Side-chain replacements in a minibinder for an N-acetyltransferase domain-containing protein

The target, an N-acetyltransferase domain-containing protein: MEHLIRPVRAGEWRKVRDLRLLALRDPAAPVAFLETYENAASKSDEFWQDRAEGSAAPGGPVRQFIAEGPDGDWAGSVTVMIEEPGTPGVLGVGPSVRQAHLVGVFVRAEHRGTGITEALFSAAVDWARAPEGEGAGVERVRLFVHEDNPRAEAFYRKFGFVPSGEVAPVPGDPGAREREMVLERAAA

The starting binder, 68 residues long: MSNREGLEYYILKWKKEHHGPLTPEQIQETLEFLLEIADIVEKSQGRPLTEKEVREIVEYYLTLVFYN

Backbone model:
Amino acid sequence: MEHLIRPVRAGEWRKVRDLRLLALRDPAAPVAFLETYENAASKSDEFWQDRAEGSAAPGGPVRQFIAEGPDGDWAGSVTVMIEEPGTPGVLGVGPSVRQAHLVGVFVRAEHRGTGITEALFSAAVDWARAPEGEGAGVERVRLFVHEDNPRAEAFYRKFGFVPSGEVAPVPGDPGAREREMVLERAAA
Amino acid sequence: MSNREGLEYYILKWKKEHHGPLTPEQIQETLEFLLEIADIVEKSQGRPLTEKEVREIVEYYLTLVFYN
């Protein structure tokens, strides 16, 4: 039986919370996420309801995709944020075009190596590139990868991401860097 | 208005608008990080930030943190 890849629904805020808390307990969390488990666990129900609603909003700039098993368990997630041109970027250069930024990448340890991560990324990219009304209507897709996370970087390269040459500082760790990687569209 | 004052203003404005509880410690940590970003942006573009750019830096970062 296979997992269903779908957008989150606004009412699913408890599962959004539970998956996020699980991700923040994962051994990779210090190099994968900006938030700590303790901080996230202290948030109100209203915080999680707002996050789920924002991640599910039709026509909104944020869409969370989840991998749902036949028993309703969530094996993983990726979130797409749409960025507008003119926003200053991490190194002083904002996007020159409207683009997608993948964040919140997590797959439960028991589901890694099963194709779920690829399926989540494919759904996110397909939605980003689909015409407005069906998706976000953007071509350029980026993410950032922590310099100490070579396993994630290897996956991103295999999926088709390439380093752009841009790096960003890491909040709370001024000696660390994240590298921008871009998934370029084949010629139209 | 200095970059510190502008960044702080827009951090507090975002907190109010998005029901995102930032503790005083988190506000301070965010402010210090975004001051570093502001310095990087000013060096890259060769000029001071405008108020619009200060606002956009704050809004971009806090949206990223909220959904990451």
């Amino acid at each position: 039986m296979e997992h269903l890849i779908r957008p989150v629904r606004a009412g699913e805020w408890r599962k959004v919370r539970d998956l996020r808390l699980l991700a923040l307990r994962d051994p990779a969390a210090p190099v994968a996420f900006l938030e700590t488990y303790e901080n996230a666990a202290s948030k109100s129900d209203e915080f999680w309801q707002d996050r789920a609603e924002g991640s599910a909003a039709p026509g909104g700039p944020v869409r969370q995709f989840i991998a749902e098993g036949p028993d309703g368990d969530w094996a993983g997630s990726v979130t797409v944020m749409i960025e507008e041109p003119g926003t200053p970027g991490v190194l002083g250069v904002g996007p020159s075009v409207r683009q997608a930024h993948l964040v919140g990448v997590f797959v439960r340890a028991e589901h890694r190596g099963t194709g779920i991560t690829e399926a989540l990324f494919s759904a996110a990219v397909d939605w980003a590139r689909a015409p407005e009304g069906e998706g976000a209507g953007v071509e350029r897709v980026r993410l950032f990868v922590h310099e100490d996370n070579p396993r994630a970087e290897a996956f991103y390269r295999k999926f088709g991401f390439v380093p752009s040459g841009e790096v960003a500082p890491v909040p709370g760790d001024p000696g660390a860097r994240e590298r921008e990687m871009v998934l370029e569209r084949a010629a139209a | 208005m200095s970059n510190r004052e502008g960044l702080e203003y827009y951090i507090l404005k975002w907190k109010k608008e998005h029901h995102g509880p930032l503790t005083p410690e988190q506000i301070q940590e965010t402010l210090e990080f975004l001051l570093e970003i502001a310095d990087i942006v000013e060096k890259s573009q060769g000029r001071p930030l405008t108020e619009k750019e200060v606002r956009e830096i704050v809004e971009y970062y806090l949206t990223l943190v909220f959904y990451n």

The site combines a helix bearing Phe47 and Arg51, strands bearing Val62, Met81 and Val103, and loops around Pro88 and Pro169. The binder meets it mainly through its second and third helices. All structures and outcomes here are computed predictions, not laboratory measurements. Each trial replaces binder residues in the best design so far.

Trial 1. Does changing leucine 64 to methionine compromise predicted binding relative to the starting design? Result: Yes, it does. Leu64, on the third helix, rests against the target's Met81 and Val103. The variant cannot be placed reliably on the target, so its contacts are unknown. Branched leucine may fit this nonpolar patch better than a longer, more flexible chain, and it stays.

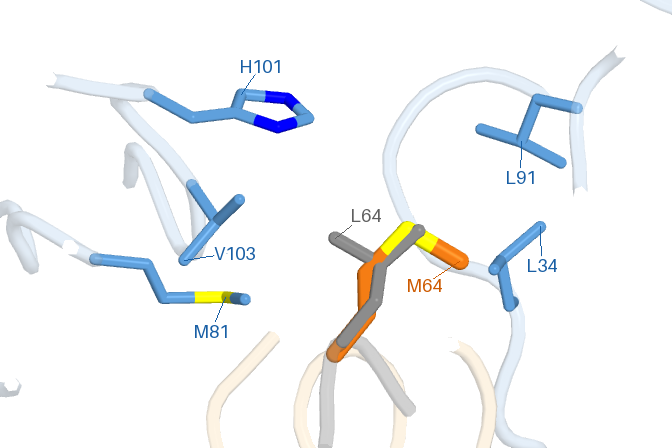
Leucine 64 to methionine, with the old side chain gray, the new one orange, and target residues including Met81 and Val103 blue. Dashes in these pictures mark polar contacts in a single prediction; the discussion ignores those that don't recur across predictions.

Trial 2. Is changing tyrosine 67 to glutamine expected to damage binding? Result: It is; predicted binding suffers. Tyr67, at the end of the third helix, lies against the target's Arg51, Gly54, Ser55 and Val62. The variant's placement is uncertain, but glutamine presumably lacks the broad surface that a ring offers between helix and strand.

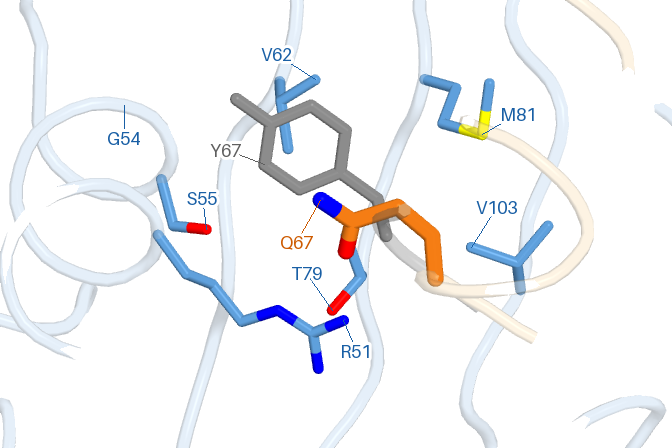
Tyrosine 67 to glutamine, with target Arg51, Gly54, Ser55 and Val62.

Trial 3. Should isoleucine 57 to lysine, with tyrosine 61 to methionine, be considered a downgrade? Result: Yes, a predicted downgrade. On the third helix, Ile57 touches the target's Pro88 and Tyr61 its Pro171. Proline rings suit nonpolar and aromatic partners, so either the added charge or the lost ring could be costly. No dependable model of the complex emerges.

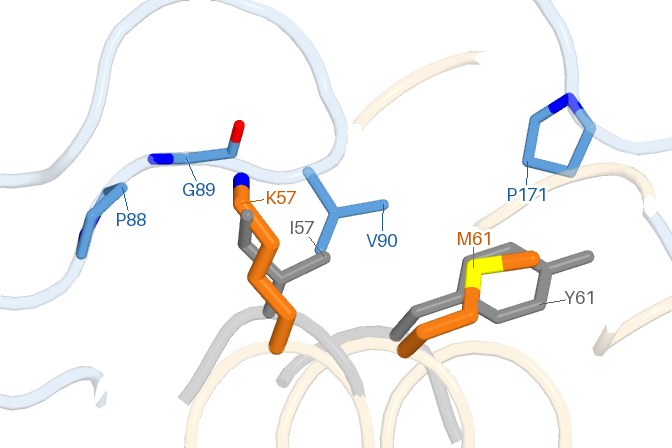
Isoleucine 57 to lysine and tyrosine 61 to methionine, with target Pro88 and Pro171.

Trial 4. Does changing tyrosine 67 to isoleucine improve predicted binding? Result: No, it is expected to bind worse. Tyrosine's contacts with the target's helix and Val62 give way to an uncertain arrangement. Isoleucine is nonpolar but short, which suggests that hydrophobicity alone is not enough here.

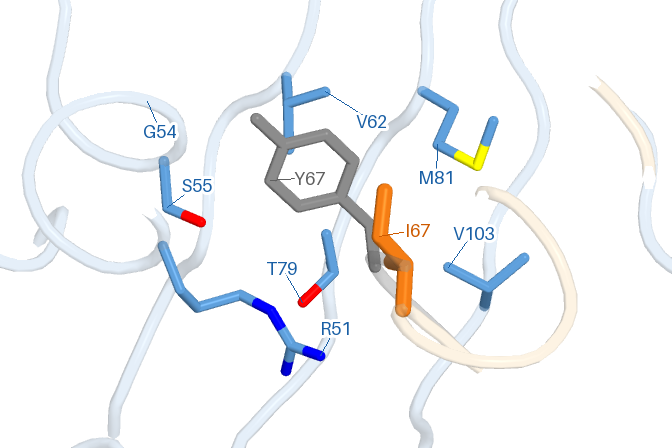
Tyrosine 67 to isoleucine, with target Arg51, Ser55 and Val62.

Trial 5. Does isoleucine 37 to tyrosine, with tyrosine 60 to asparagine, compromise binding? Result: Yes, the pair is predicted to weaken it. Ile37, on the second helix, sits against the target's Val90 and Pro169. Tyr60, on the third, hydrogen-bonds to the target's Glu83, His101 and Arg142. A ring might crowd the first spot, or a short polar chain might underfill the second. With both changed and no trustworthy structure, the cause remains open.

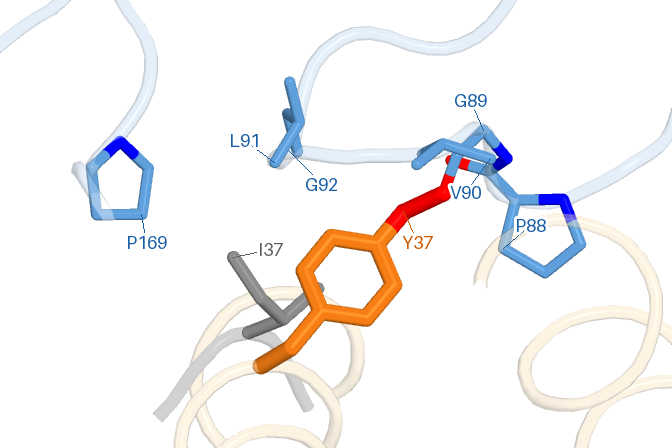
Isoleucine 37 to tyrosine, with target Val90, Leu91 and Pro169.

Trial 6. Does changing tyrosine 67 to phenylalanine damage binding? Result: It does; modelled binding suffers. Phenylalanine retains the ring that lies against the target's Arg51 and Val62, yet the variant finds no convincing position. Only the hydroxyl is removed, so it probably matters, although the starting contacts do not show why. The starting design remains the best so far.

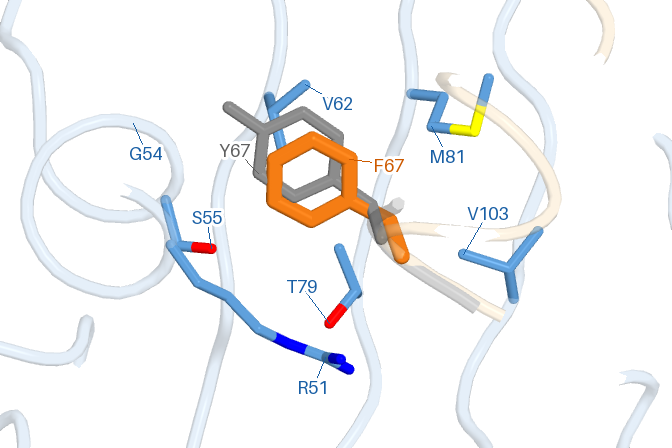
Tyrosine 67 to phenylalanine, with target Arg51, Ser55, Val62 and Thr79.

Trial 7. Should serine 44 to lysine count as a downgrade? Result: No, a predicted upgrade. The binder's Ser44, on the second helix, has no lasting contact with the target. Lysine hydrogen-bonds to the backbone of the target's Leu91 and leans on its Val93, while the binder's Glu36 gains contact with target Pro169. The longer side chain apparently reaches a loop that serine cannot. Lys44 is carried forward.

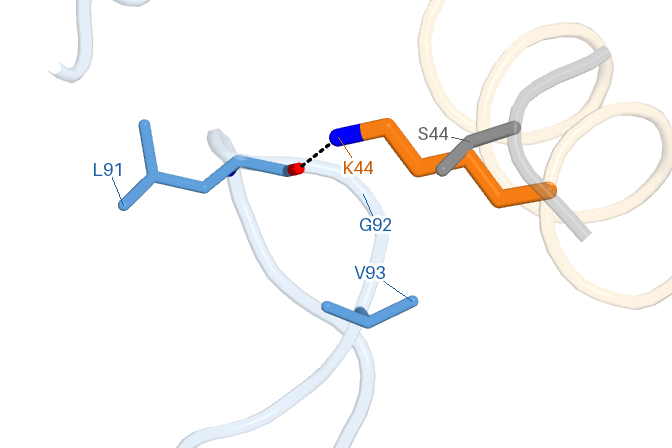
Serine 44 to lysine, with target Leu91, Gly92 and Val93.

Trial 8. Does isoleucine 37 to glutamine, with phenylalanine 66 to tryptophan, improve binding? Result: No, predicted binding falls. Position 37 trades the target's Pro169 for Val90. On the third helix, Trp66 keeps phenylalanine's contacts with target Phe47 and Arg51 but loses Asp50. Elsewhere, binder Ile57 gains target Val90, while binder Phe33, Glu36 and Tyr67 lose target Val170, Pro169 and Gly54, respectively. Looser packing on the Pro169 loop is a plausible cause, but neither replacement is tested alone. Both are dropped.

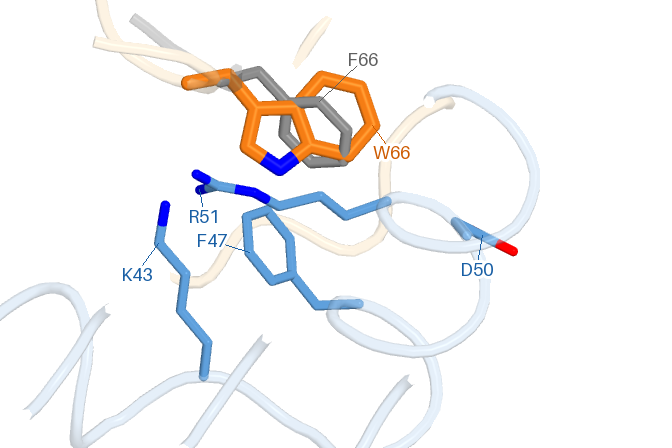
Phenylalanine 66 to tryptophan, with target Phe47, Asp50 and Arg51.

Trial 9. Does glutamate 56 to glutamine, with phenylalanine 66 to methionine, compromise binding? Result: No, it is a predicted improvement. Glu56, on the third helix, only grazes the target's Thr87 and Pro88, whereas neutral glutamine settles against Pro88. Met66 loses target Asp50 but keeps Phe47 and Arg51, including the backbone hydrogen bond to the latter. Binder Pro21 gains packing against target Ser42 and Lys43, as does Leu64 against target Leu34. Binder Tyr67 loses target Gly54, and Asn68 its bond to target Arg51. The helix may seat more comfortably, though the credit cannot be divided. Both replacements are kept.

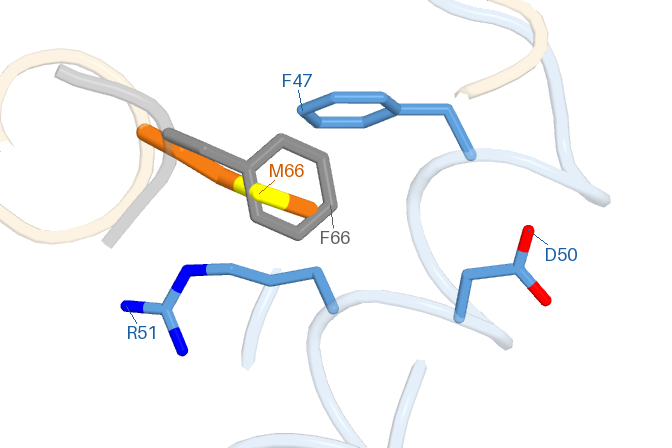
Phenylalanine 66 to methionine, with target Phe47, Asp50 and Arg51.

Trial 10. Does changing glycine 20 to aspartate damage binding? Result: It does not; computed binding improves. Gly20, in the loop after the binder's first helix, merely brushes the target's Lys43. Aspartate forms a salt bridge with that lysine and lies against both it and target Phe47. The charge pairing probably outweighs the contact lost between binder Pro21 and target Ser42. Asp20 is kept.

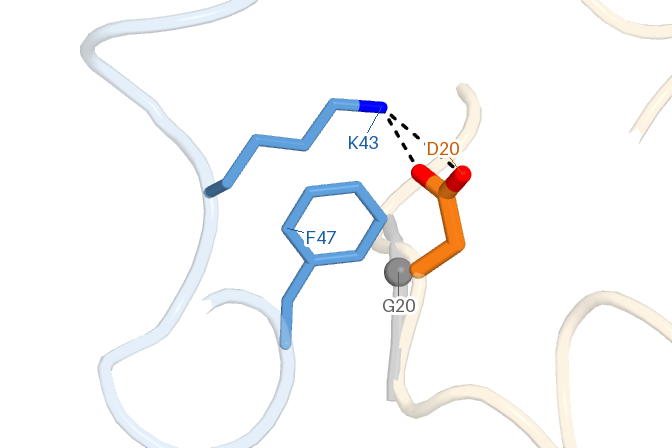
Glycine 20 to aspartate, with target Lys43 and Phe47.

Trial 11. Is proline 21 to tyrosine a downgrade from the best design so far? Result: No, it is predicted to be essentially a lateral move. This loop proline touches the target's Lys43, while tyrosine finds no consistent partner, suggesting that the contact contributes little. Pro21 stays.

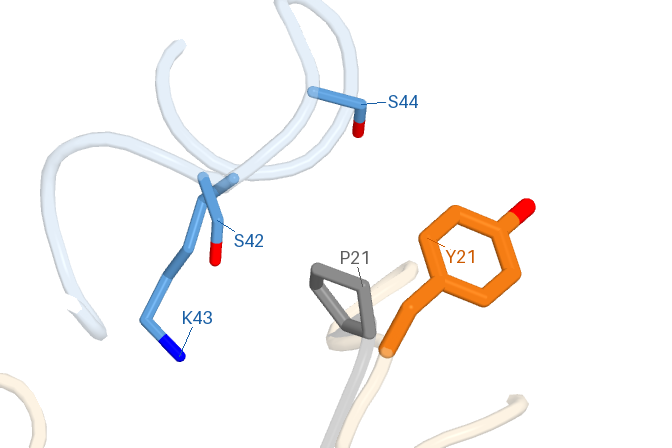
Proline 21 to tyrosine, with target Ser42, Lys43 and Ser44.

Trial 12. Does histidine 18 to phenylalanine, with tyrosine 67 to isoleucine, improve binding? Result: No, predicted binding is far worse. Position 18, on the first helix, only skims the target's Phe47 with either side chain. Tyr67 by now hydrogen-bonds to the backbone of target Arg51. Isoleucine loses that bond and the packing against Arg51 and Ser55, touching only the target's strands at Val62, Thr79, Met81 and Val103. The binder's His19 also loses hydrogen bonds to target Ser44 and Asp50. Trial 4 implicates Ile67, though Phe18 may add to the loss. Neither is kept.

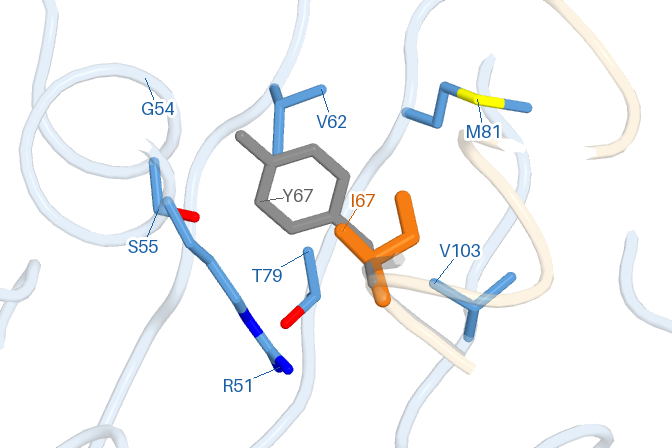
Tyrosine 67 to isoleucine, with target Arg51, Val62, Thr79, Met81 and Val103.

Trial 13. Does changing tyrosine 60 to leucine compromise binding? Result: No, predicted binding improves. Leucine gives up hydrogen bonds to the target's Glu83 and Arg142 and retains contact with Gly89. The binder's Phe33 and Ile37 both gain target Leu91, and Pro21 regains target Ser42, although binder His19 loses its hydrogen bonds and Asp20 its packing against target Lys43. A smaller nonpolar side chain may let the target's loop fit closer, and hydrogen bonds that compete with water can be worth little. Leu60 is carried forward.

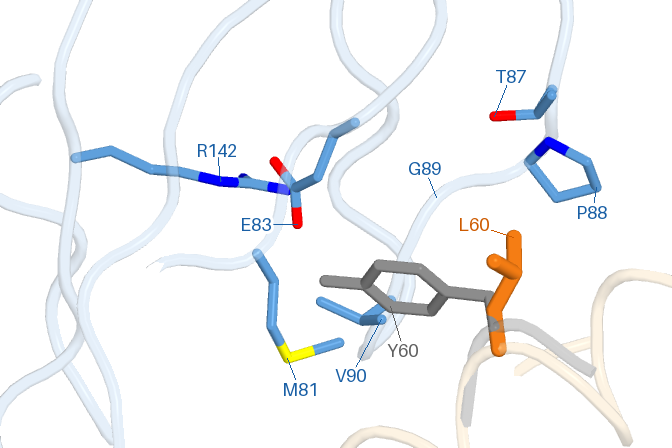
Tyrosine 60 to leucine, with target Glu83, Gly89 and Arg142.

Trial 14. Does changing histidine 18 to tyrosine damage binding? Result: It does not; predicted binding is stable. Either ring makes only glancing contact with the target's Phe47, so the position seems peripheral. His18 stays.

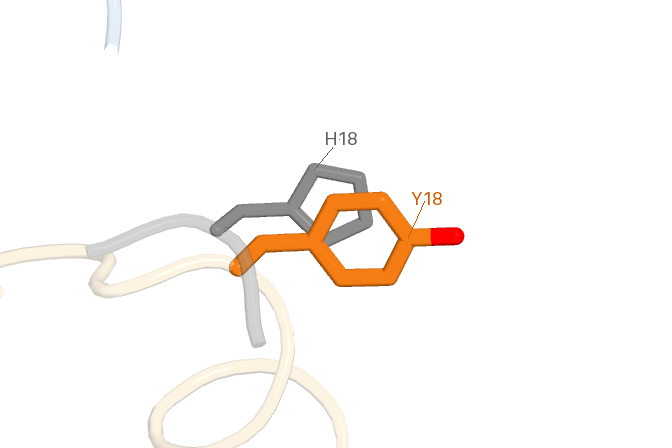
Histidine 18 to tyrosine, with no target residue near enough to draw.

Trial 15. Should glutamine 56 to glutamate, with leucine 60 to methionine, count as a downgrade? Result: No, expected binding is about the same. Glutamate, like glutamine, now rests on the target's Thr87 and Pro88, while methionine keeps target Gly89 and adds Thr87. Unless the effects cancel, charge at position 56 matters little and position 60 accepts either nonpolar chain. Gln56 and Leu60 stay.

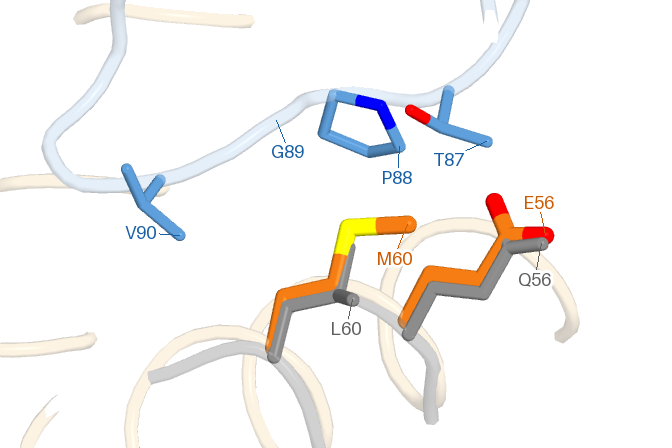
Glutamine 56 to glutamate and leucine 60 to methionine, with target Thr87, Pro88 and Gly89.

Trial 16. Does changing isoleucine 57 to tyrosine improve binding? Result: No, it is predicted to bind far worse. Tyrosine still touches the target's Pro88, but binder Gln56 loses target Thr87 and Pro88, and Leu60 loses target Gly89. The bulky ring probably props this loop away from the third helix. Ile57 stays.

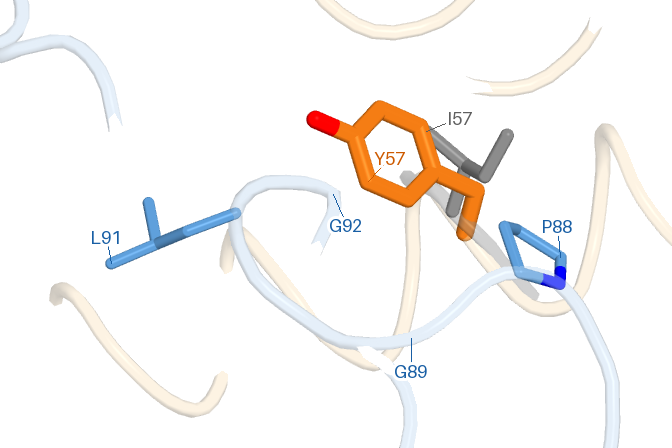
Isoleucine 57 to tyrosine, with target Pro88, Gly89, Leu91 and Gly92.

The best design overall: MSNREGLEYYILKWKKEHHDPLTPEQIQETLEFLLEIADIVEKKQGRPLTEKEVRQIVELYLTLVMYN

It carries glycine 20 to aspartate, serine 44 to lysine, glutamate 56 to glutamine, tyrosine 60 to leucine and phenylalanine 66 to methionine, and is predicted to bind far better than the start.

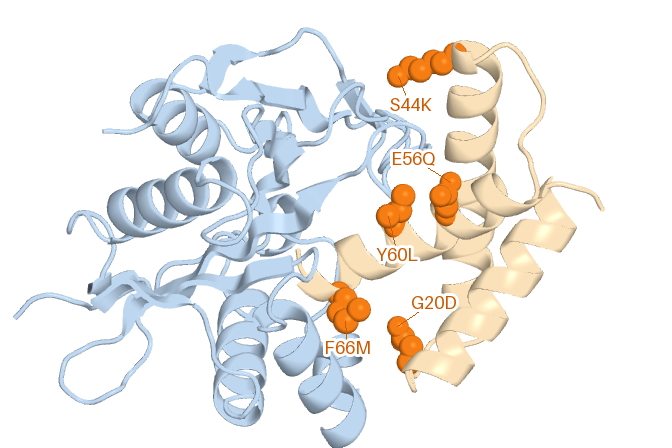
The whole final complex, with the target pale blue, the binder pale orange, and side chains that differ from the start as orange spheres.

Against this target, the predictions favor a binder anchored by the end of its third helix. Leu64 fills a nonpolar patch by target Val103, Tyr67 offers both ring and hydroxyl beside target Arg51, and Met66 lies against target Phe47. The binder's Val65 and Asn68 add backbone hydrogen bonds to target Arg20.

Along the target's Pro88 and Pro169 loops, they favor medium-sized nonpolar side chains at binder positions 37, 57 and 60, alongside the rings of Phe33 and Tyr61. At the edges, they favor Lys44, which in the final model hydrogen-bonds to the backbone of target Gly92 and pairs with Glu166, and Asp20, although its salt bridge to target Lys43 is not among the final contacts.

Binder positions 18, 21 and 56 appear more tolerant. The predictions argue against methionine at 64, a bulky ring at 57, and exchanging Tyr67 even for phenylalanine. They also suggest caution at 37 and 61, where the unfavorable replacements come only in pairs.